Fitting a minibinder to an MSMEG_0570 family protein

The binder covers a patch made of the target's N-terminus, a strand tyrosine, parts of two helices and the loop between them. The target is an MSMEG_0570 family protein from Gammaproteobacteria, possibly a single domain of it, and the binder has 64 residues.

Target sequence: MPAVNFTLIWPDGEQAQYYSPSTVIYQHLEAGTSYSQRDFGERIRQALTRASDRVQERFGYACSAASAELATLETKLKQLHTQKISGEIQVLEFRQ

Starting binder: SPEEFAALRALVAEAPAEDRAALAERLERIRGDPEEIEFIYNETKQMKENGFDPVAELRRLLGL

Here is the predicted structure of the unmutated complex.
């Protein structure tokens, strides 16, 4: 089952790479597209939950890395909100 | 892939001595499933990059 890495540019200027355990992420995010913080949060929660569900269906165990990544991304979104940093999140690229 | 399987075998060698035989046996059970091998390889690698013990993750995934 191929993993996908995706790179984001956050509105505070941070650029970071994140992990998806499956290609389901391509159904939720597009490279070169920017999303509002609310829309991104909805998309990423659905994408990583579905990716983890696919792992559970195929192999019978939870994907700890997907849960950790979602927590990291949601923490970053909360930080932006707390700091009142507005702006969109850009999906820079995918890497398989 | 054979490379991914070899990497997982190397990770088993880093486990506590009391776990090595059981982990090696369980890893052999999945040798014929390259998709599962690829997943376990990617998961343990990502957890290591996140600062967690990849041996502990391997133990969990292999049911030990």
């Amino acid at each position: 089952m191929p993993a996908v890495n995706f790179t984001l540019i956050w509105p505070d200027g941070e650029q970071a790479q994140y992990y998806s355990p499956s290609t389901v992420i391509y159904q939720h995010l597009e490279a070169g597209t920017s999303y509002s913080q609310r829309d991104f949060g909805e998309r990423i929660r659905q994408a990583l939950t579905r990716a983890s569900d696919r792992v559970q269906e195929r192999f019978g165990y939870a994907c700890s890395a997907a849960s950790a990544e979602l927590a990291t991304l949601e923490t970053k979104l909360k930080q932006l909100h707390t700091q009142k940093i507005s702006g969109e999140i850009q999906v820079l690229e995918f890497r398989q | 892939s054979p490379e991914e399987f070899a990497a997982l075998r190397a990770l088993v060698a880093e486990a506590p001595a009391e776990d090595r035989a059981a982990l090696a046996e369980r890893l052999e059970r999945i040798r014929g499933d390259p998709e599962e091998i690829e997943f376990i390889y990617n998961e343990t690698k990502q957890m290591k990059e996140n600062g967690f013990d990849p041996v502990a993750e391997l133990r969990r995934l292999l049911g030990l």

The structures and binding effects here are model predictions, and experiments might show something different.

The binder's third helix makes most of the starting contacts. Its early turns meet the target's M1, P2, R58 and F59, its middle lies against the target loop from Y61 to C63, and its later turns reach the target's Y19, S64 and A65. The binder's fourth helix also touches that loop. Every mutation is in the binder and is made on the current lead, the best design up to that point.

Step 1. E38F and M47S change two places on the third helix. E38 hydrogen-bonds to the backbone of target M1 and rests against M1 and P2, while M47 lies on target S64 and A65. Given this pair, the binder will likely bind much worse, so the starting design stays. No reliable bound arrangement emerges. Phenylalanine cannot make the glutamate's hydrogen bond and serine offers less surface than methionine, so either could be responsible.

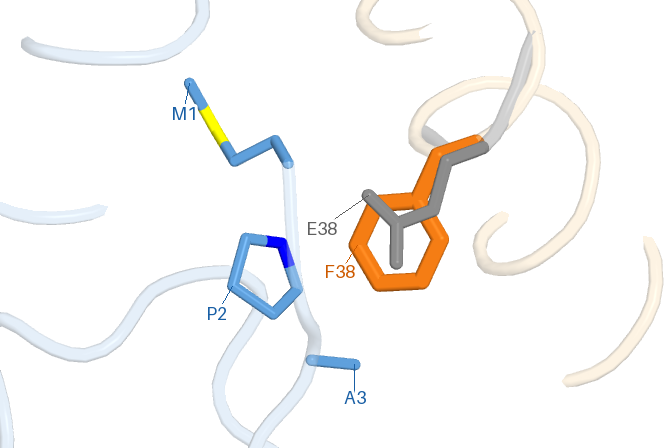
E38F near target M1, P2 and A3, with the variant overlaid on the earlier pose, the old side chain gray, the new one orange and target residues blue. Each close-up shows one of several predicted models, with close polar atoms joined by dashes; the text goes by what most predictions agree on, which may be fewer bonds.

Step 2. N50R and L62I alter the periphery. N50, late in the third helix, only grazes target A68 and E69, and L62, in the fourth, has no consistent contact. The mutant looks like an improvement in the prediction and becomes the current lead. R50 lies against A68 and E69 and forms a salt bridge with E69, I62 brushes target Y61, and binder N42 loses touch with target A3. A long, positive side chain reaching an acidic neighbor is the likeliest explanation, though the two mutations are not tested apart.

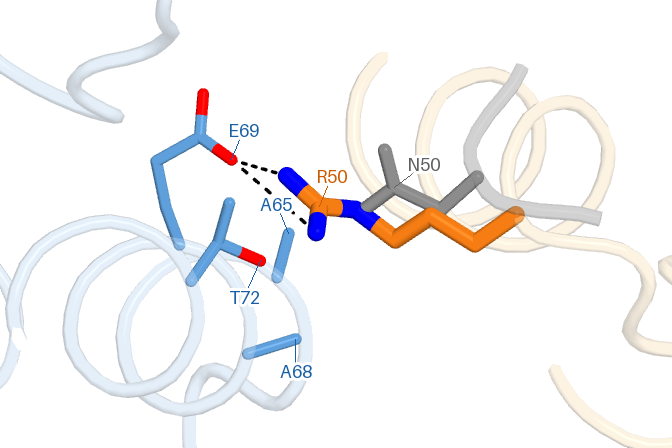
N50R with target A65, A68, E69 and T72.

Step 3. F39M replaces the ring that sits among target V55, F59, Y61 and C63. This lowers predicted affinity, and the lead is unchanged. Methionine reaches the same four residues, but binder E35 loses its backbone hydrogen bond and packing with target M1, and binder E36 loses its hydrogen bond to Y61. A flexible chain probably fills this hydrophobic site less snugly than a flat ring, letting the helix shift.

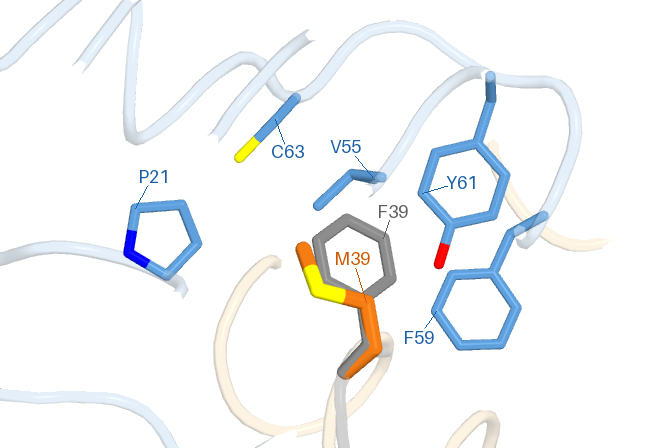
F39M among target P21, V55, F59, Y61 and C63.

Step 4. E43I removes a mid-helix glutamate that lies against target C63, S64 and A65 and hydrogen-bonds to the backbone of the last two. According to the structural model, binding decreases sharply, and the mutation is dropped. The complex has no dependable pose. Isoleucine gives up the hydrogen bonds, and its short, branched shape may offer little in return.

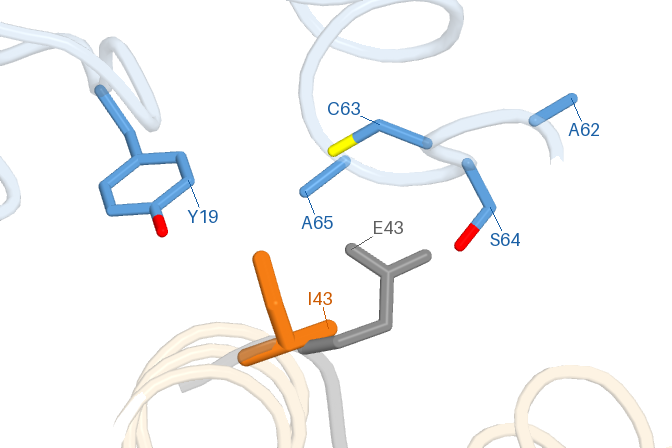
E43I with target Y19, A62, C63, S64 and A65.

Step 5. E43F puts a ring in place of that same glutamate, with its contacts from target C63 to A65. With this mutation the modelled interaction is greatly reinforced, and the design takes over as the current lead. F43 itself rests only on A65, but its neighbors adjust: binder E38 gains packing with target P2, F39 with P21, and N42 with A3. Meanwhile N42 leaves target Y19, and binder M47 and R60 lose their contacts with S64. The glutamate's hydrogen bonds are evidently dispensable. Since isoleucine is also hydrophobic, I suspect it is the ring's shape that seats the helix better.

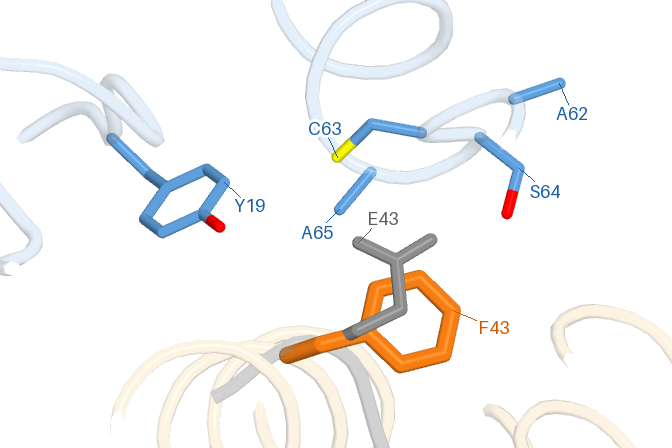
E43F with target Y19, A62, C63, S64 and A65.

Step 6. I40M and F43Y change neighboring turns, where I40 touches target Y61 and F43 touches target A65. With both, the binder is expected to bind less well, and neither is kept. M40 still meets Y61, and Y43 keeps A65 while adding a hydrogen bond to target S64. However, binder F39 loses target P21, and binder R50 loses its packing on A68 and a hydrogen bond to T72 that it makes in the lead. The new bond may come at the price of the overall fit, although the methionine could equally be the cause.

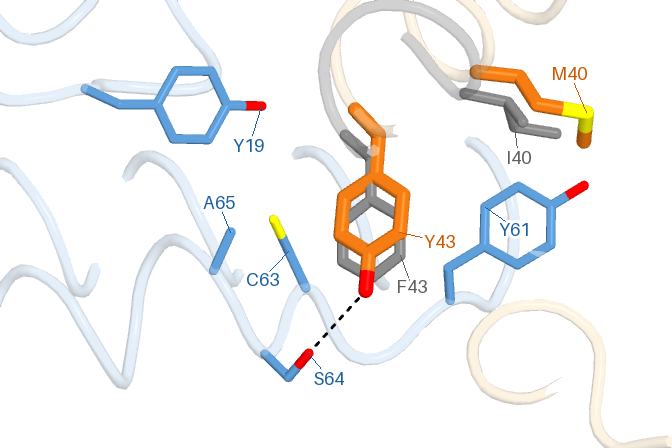
F43Y and I40M with target Y19, Y61, C63, S64 and A65.

Step 7. D33E and E49Q are both conservative. D33, in the loop before the third helix, forms a salt bridge with target R58, while E49 has no lasting contact with the target. In the model this mutant looks like a gain, and both mutations are carried forward. Neither E33 nor Q49 touches the target consistently, so the design improves despite losing a salt bridge. The contacts do not explain why.

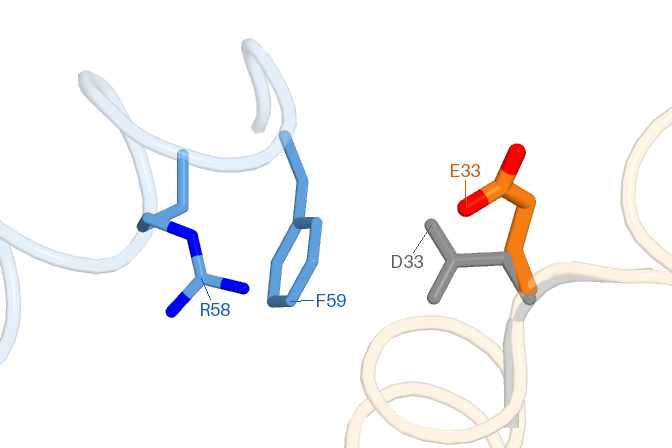
D33E near target R58 and F59.

Step 8. Q46Y and R50N sit a turn apart. Q46 lies on target Y19, and R50 packs against target A68, hydrogen-bonds to its backbone and to T72, and pairs with E69. Together they cut predicted affinity substantially, so the lead stands. Y46 keeps Y19 and adds a hydrogen bond to E69, but N50 holds on to nothing. Losing the arginine's network is the probable cost, though the tyrosine may contribute.

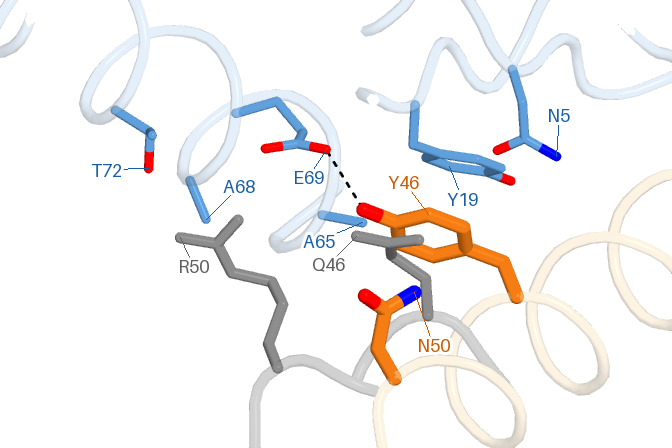
Q46Y and R50N with target N5, Y19, A65, A68, E69 and T72.

Step 9. I62Y enlarges a fourth-helix residue that, in the current lead, rests against target Y61. The model has binding decreasing, and isoleucine stays. Tyrosine touches the same Y61 and gains no new partner. The contacts give no clear reason for the drop, but extra aromatic bulk seems to buy nothing here.

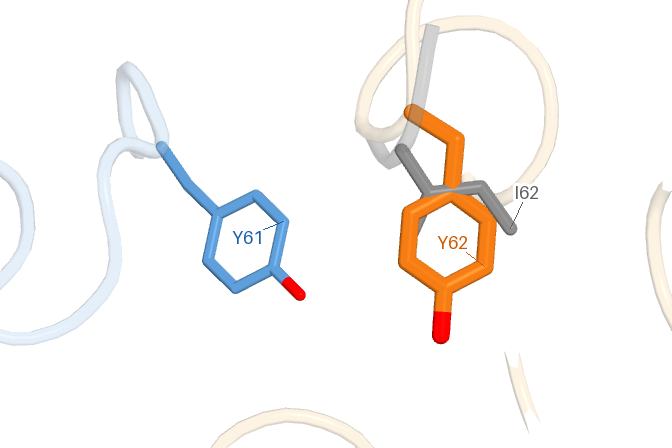
I62Y beside target Y61.

Step 10. F39L and R50N shorten two side chains. F39 contacts target P21, V55, F59, Y61 and C63, and R50 engages target A68, E69 and T72. Owing to the pair, the predicted interaction is badly undermined, and the lead is retained. No convincing complex forms. Leucine may underfill the hydrophobic site just as asparagine gives up the salt bridge, but their shares cannot be separated.

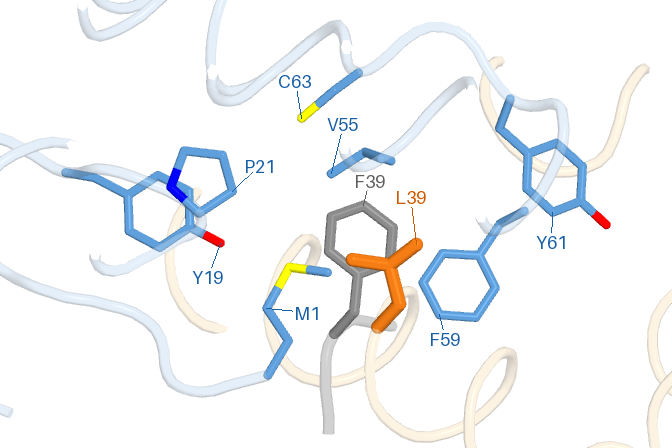
F39L with target M1, Y19, P21, V55, F59, Y61 and C63.

Step 11. E38D and F39L trim adjacent residues, the glutamate that holds target M1 and P2 and the ring in the hydrophobic site around target F59. So changed, the binder will likely bind far less well, and both mutations are discarded. The model cannot place it with confidence. Each replacement keeps the general chemistry of the original, which suggests that reach and shape matter at one or both positions.

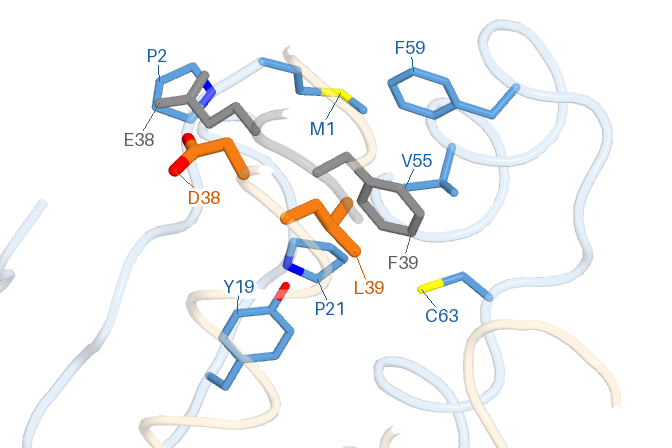
F39L and E38D with target M1, P2, Y19, P21, V55, F59 and C63.

Step 12. E36F and R50N change opposite ends of the third helix. E36 lies against target F59 and Y61 and hydrogen-bonds to Y61, while R50 ties down the region of target E69. Frankly, the prediction looks like a long way backward, and the lead stays. There is no trustworthy pose to inspect. A ring beside two target aromatics seems reasonable, but it removes a hydrogen bond, and the simultaneous loss of the arginine clouds any verdict on it.

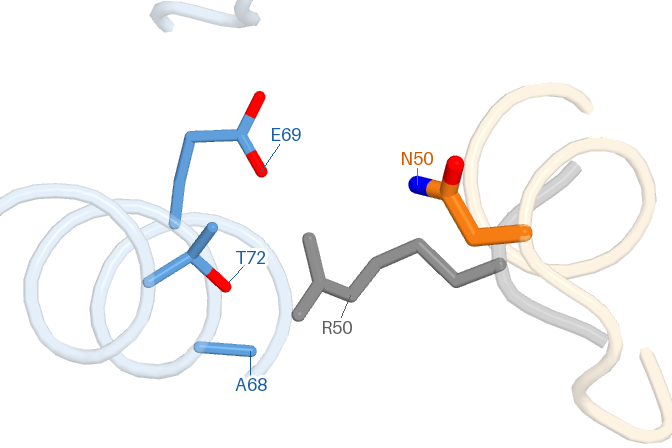
R50N near target A68, E69 and T72, with the variant overlaid on the earlier pose.

Step 13. E36Y and M47R replace the glutamate on target F59 and Y61 and the methionine on target A65. They lower computed affinity steeply and are not adopted. The binder finds no well-defined position. Both rings tried at 36 appear in much weaker designs by prediction, hinting that the glutamate fits better, but putting a charge against the small, nonpolar A65 could also account for this result.

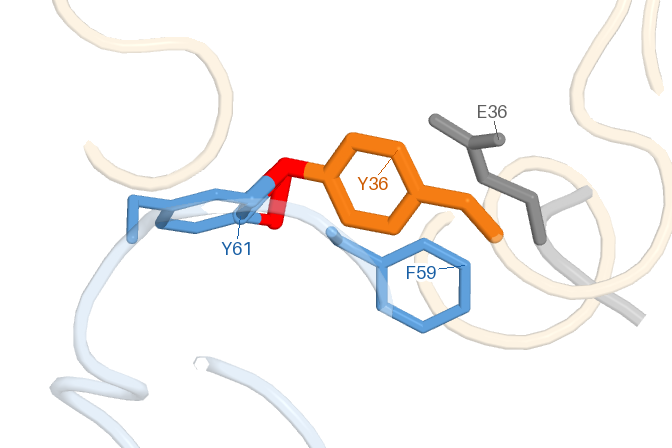
E36Y beside target F59 and Y61.

Step 14. E38D and E57R involve both contacting helices. E38 holds target M1 and P2, whereas E57, in the fourth helix, only skims target S64. The structural model points to a large decrease in binding, leaving the lead in place. D38 hardly reaches M1, R57 makes no persistent contact, and binder R50 loses its packing on target A68 and its bond to T72. Aspartate is probably one carbon too short for the backbone hydrogen bond, though the charge reversal at 57 may matter too.

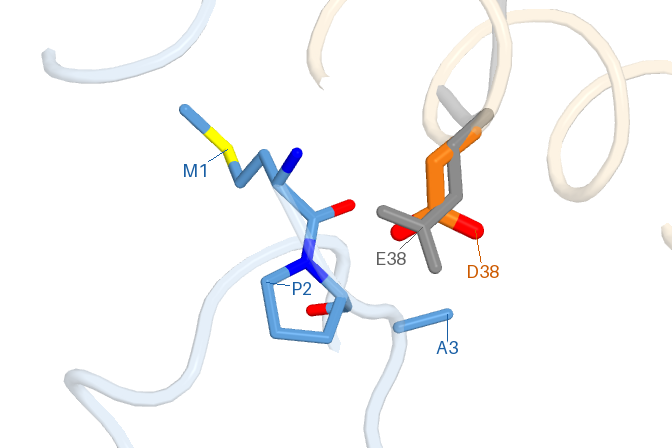
E38D near target M1, P2 and A3.

Step 15. E38F, now on its own, replaces the glutamate that bonds to target M1 and packs against M1 and P2. The modelled interaction is severely weakened, and glutamate is kept. No credible pose results, and this time a single mutation is responsible. Taken with the aspartate variants, this suggests that the target's N-terminus needs a side chain with both length and a hydrogen-bonding tip.

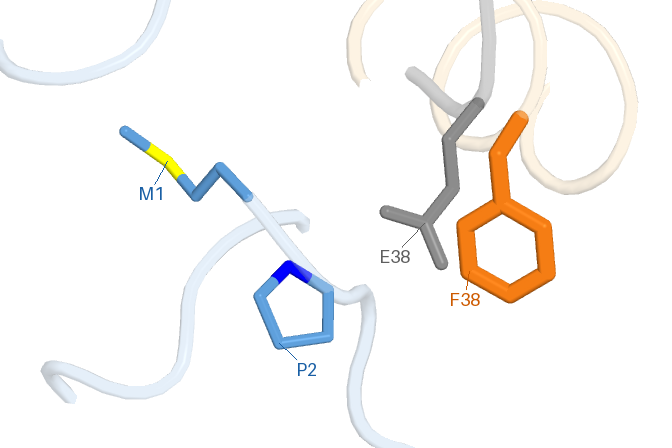
E38F beside target M1 and P2.

Step 16. F39W and R50N enlarge the ring among target P21, V55, F59, Y61 and C63 and shorten the residue paired with target E69. Given these, the binder will likely bind much more weakly, and the lead holds. Its placement on the target is uncertain. Tryptophan may be too big for the site, but R50N accompanies a large predicted loss every time it appears, so the ring cannot be singled out.

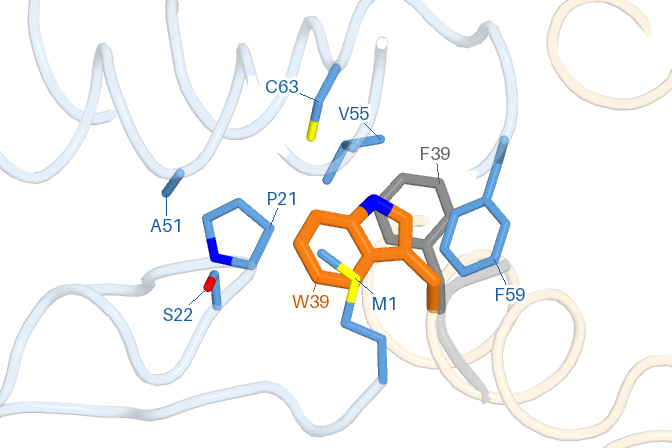
F39W among target M1, P21, S22, A51, V55, F59 and C63, with the variant overlaid on the earlier pose.

The best design overall is the one from step 7, carrying D33E, E43F, E49Q, N50R and L62I. It is predicted to bind far better than the starting design, with a confidently modelled interface.

Final binder: SPEEFAALRALVAEAPAEDRAALAERLERIRGEPEEIEFIYNFTKQMKQRGFDPVAELRRLIGL

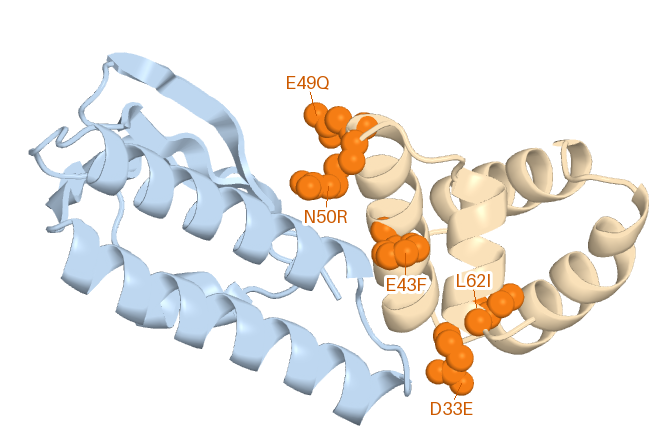
The final complex, with the target pale blue, the binder pale orange and side chains that differ from the start as orange spheres.

For this target, the predictions favor a helix with a hydrophobic middle and long polar side chains toward its ends. The middle wants phenylalanine at binder position 39, in the site formed by target P21, V55, F59, Y61 and C63, and another at 43, over target A65. At one end, binder E38 reaches the backbone of target M1, supported by E35 on M1 and R58 and by E36 on F59 and Y61. At the other, the predictions favor arginine at 50, spanning target A68, E69 and T72, although it is only ever changed alongside another residue. Binder I40, L61 and I62 supply aliphatic packing around target Y61, while N42, Q46 and M47 cover target A3, Y19 and A65 respectively.

The clearest things to avoid, each computed as a single mutation, are phenylalanine at 38, methionine at 39, isoleucine at 43 and tyrosine at 62. Aspartate at 38, rings at 36, leucine or tryptophan at 39, serine or arginine at 47 and asparagine at 50 are suspect on the weaker evidence of paired mutations. Throughout, the predictions appear to reward the fit of the whole helix more than any one added hydrogen bond.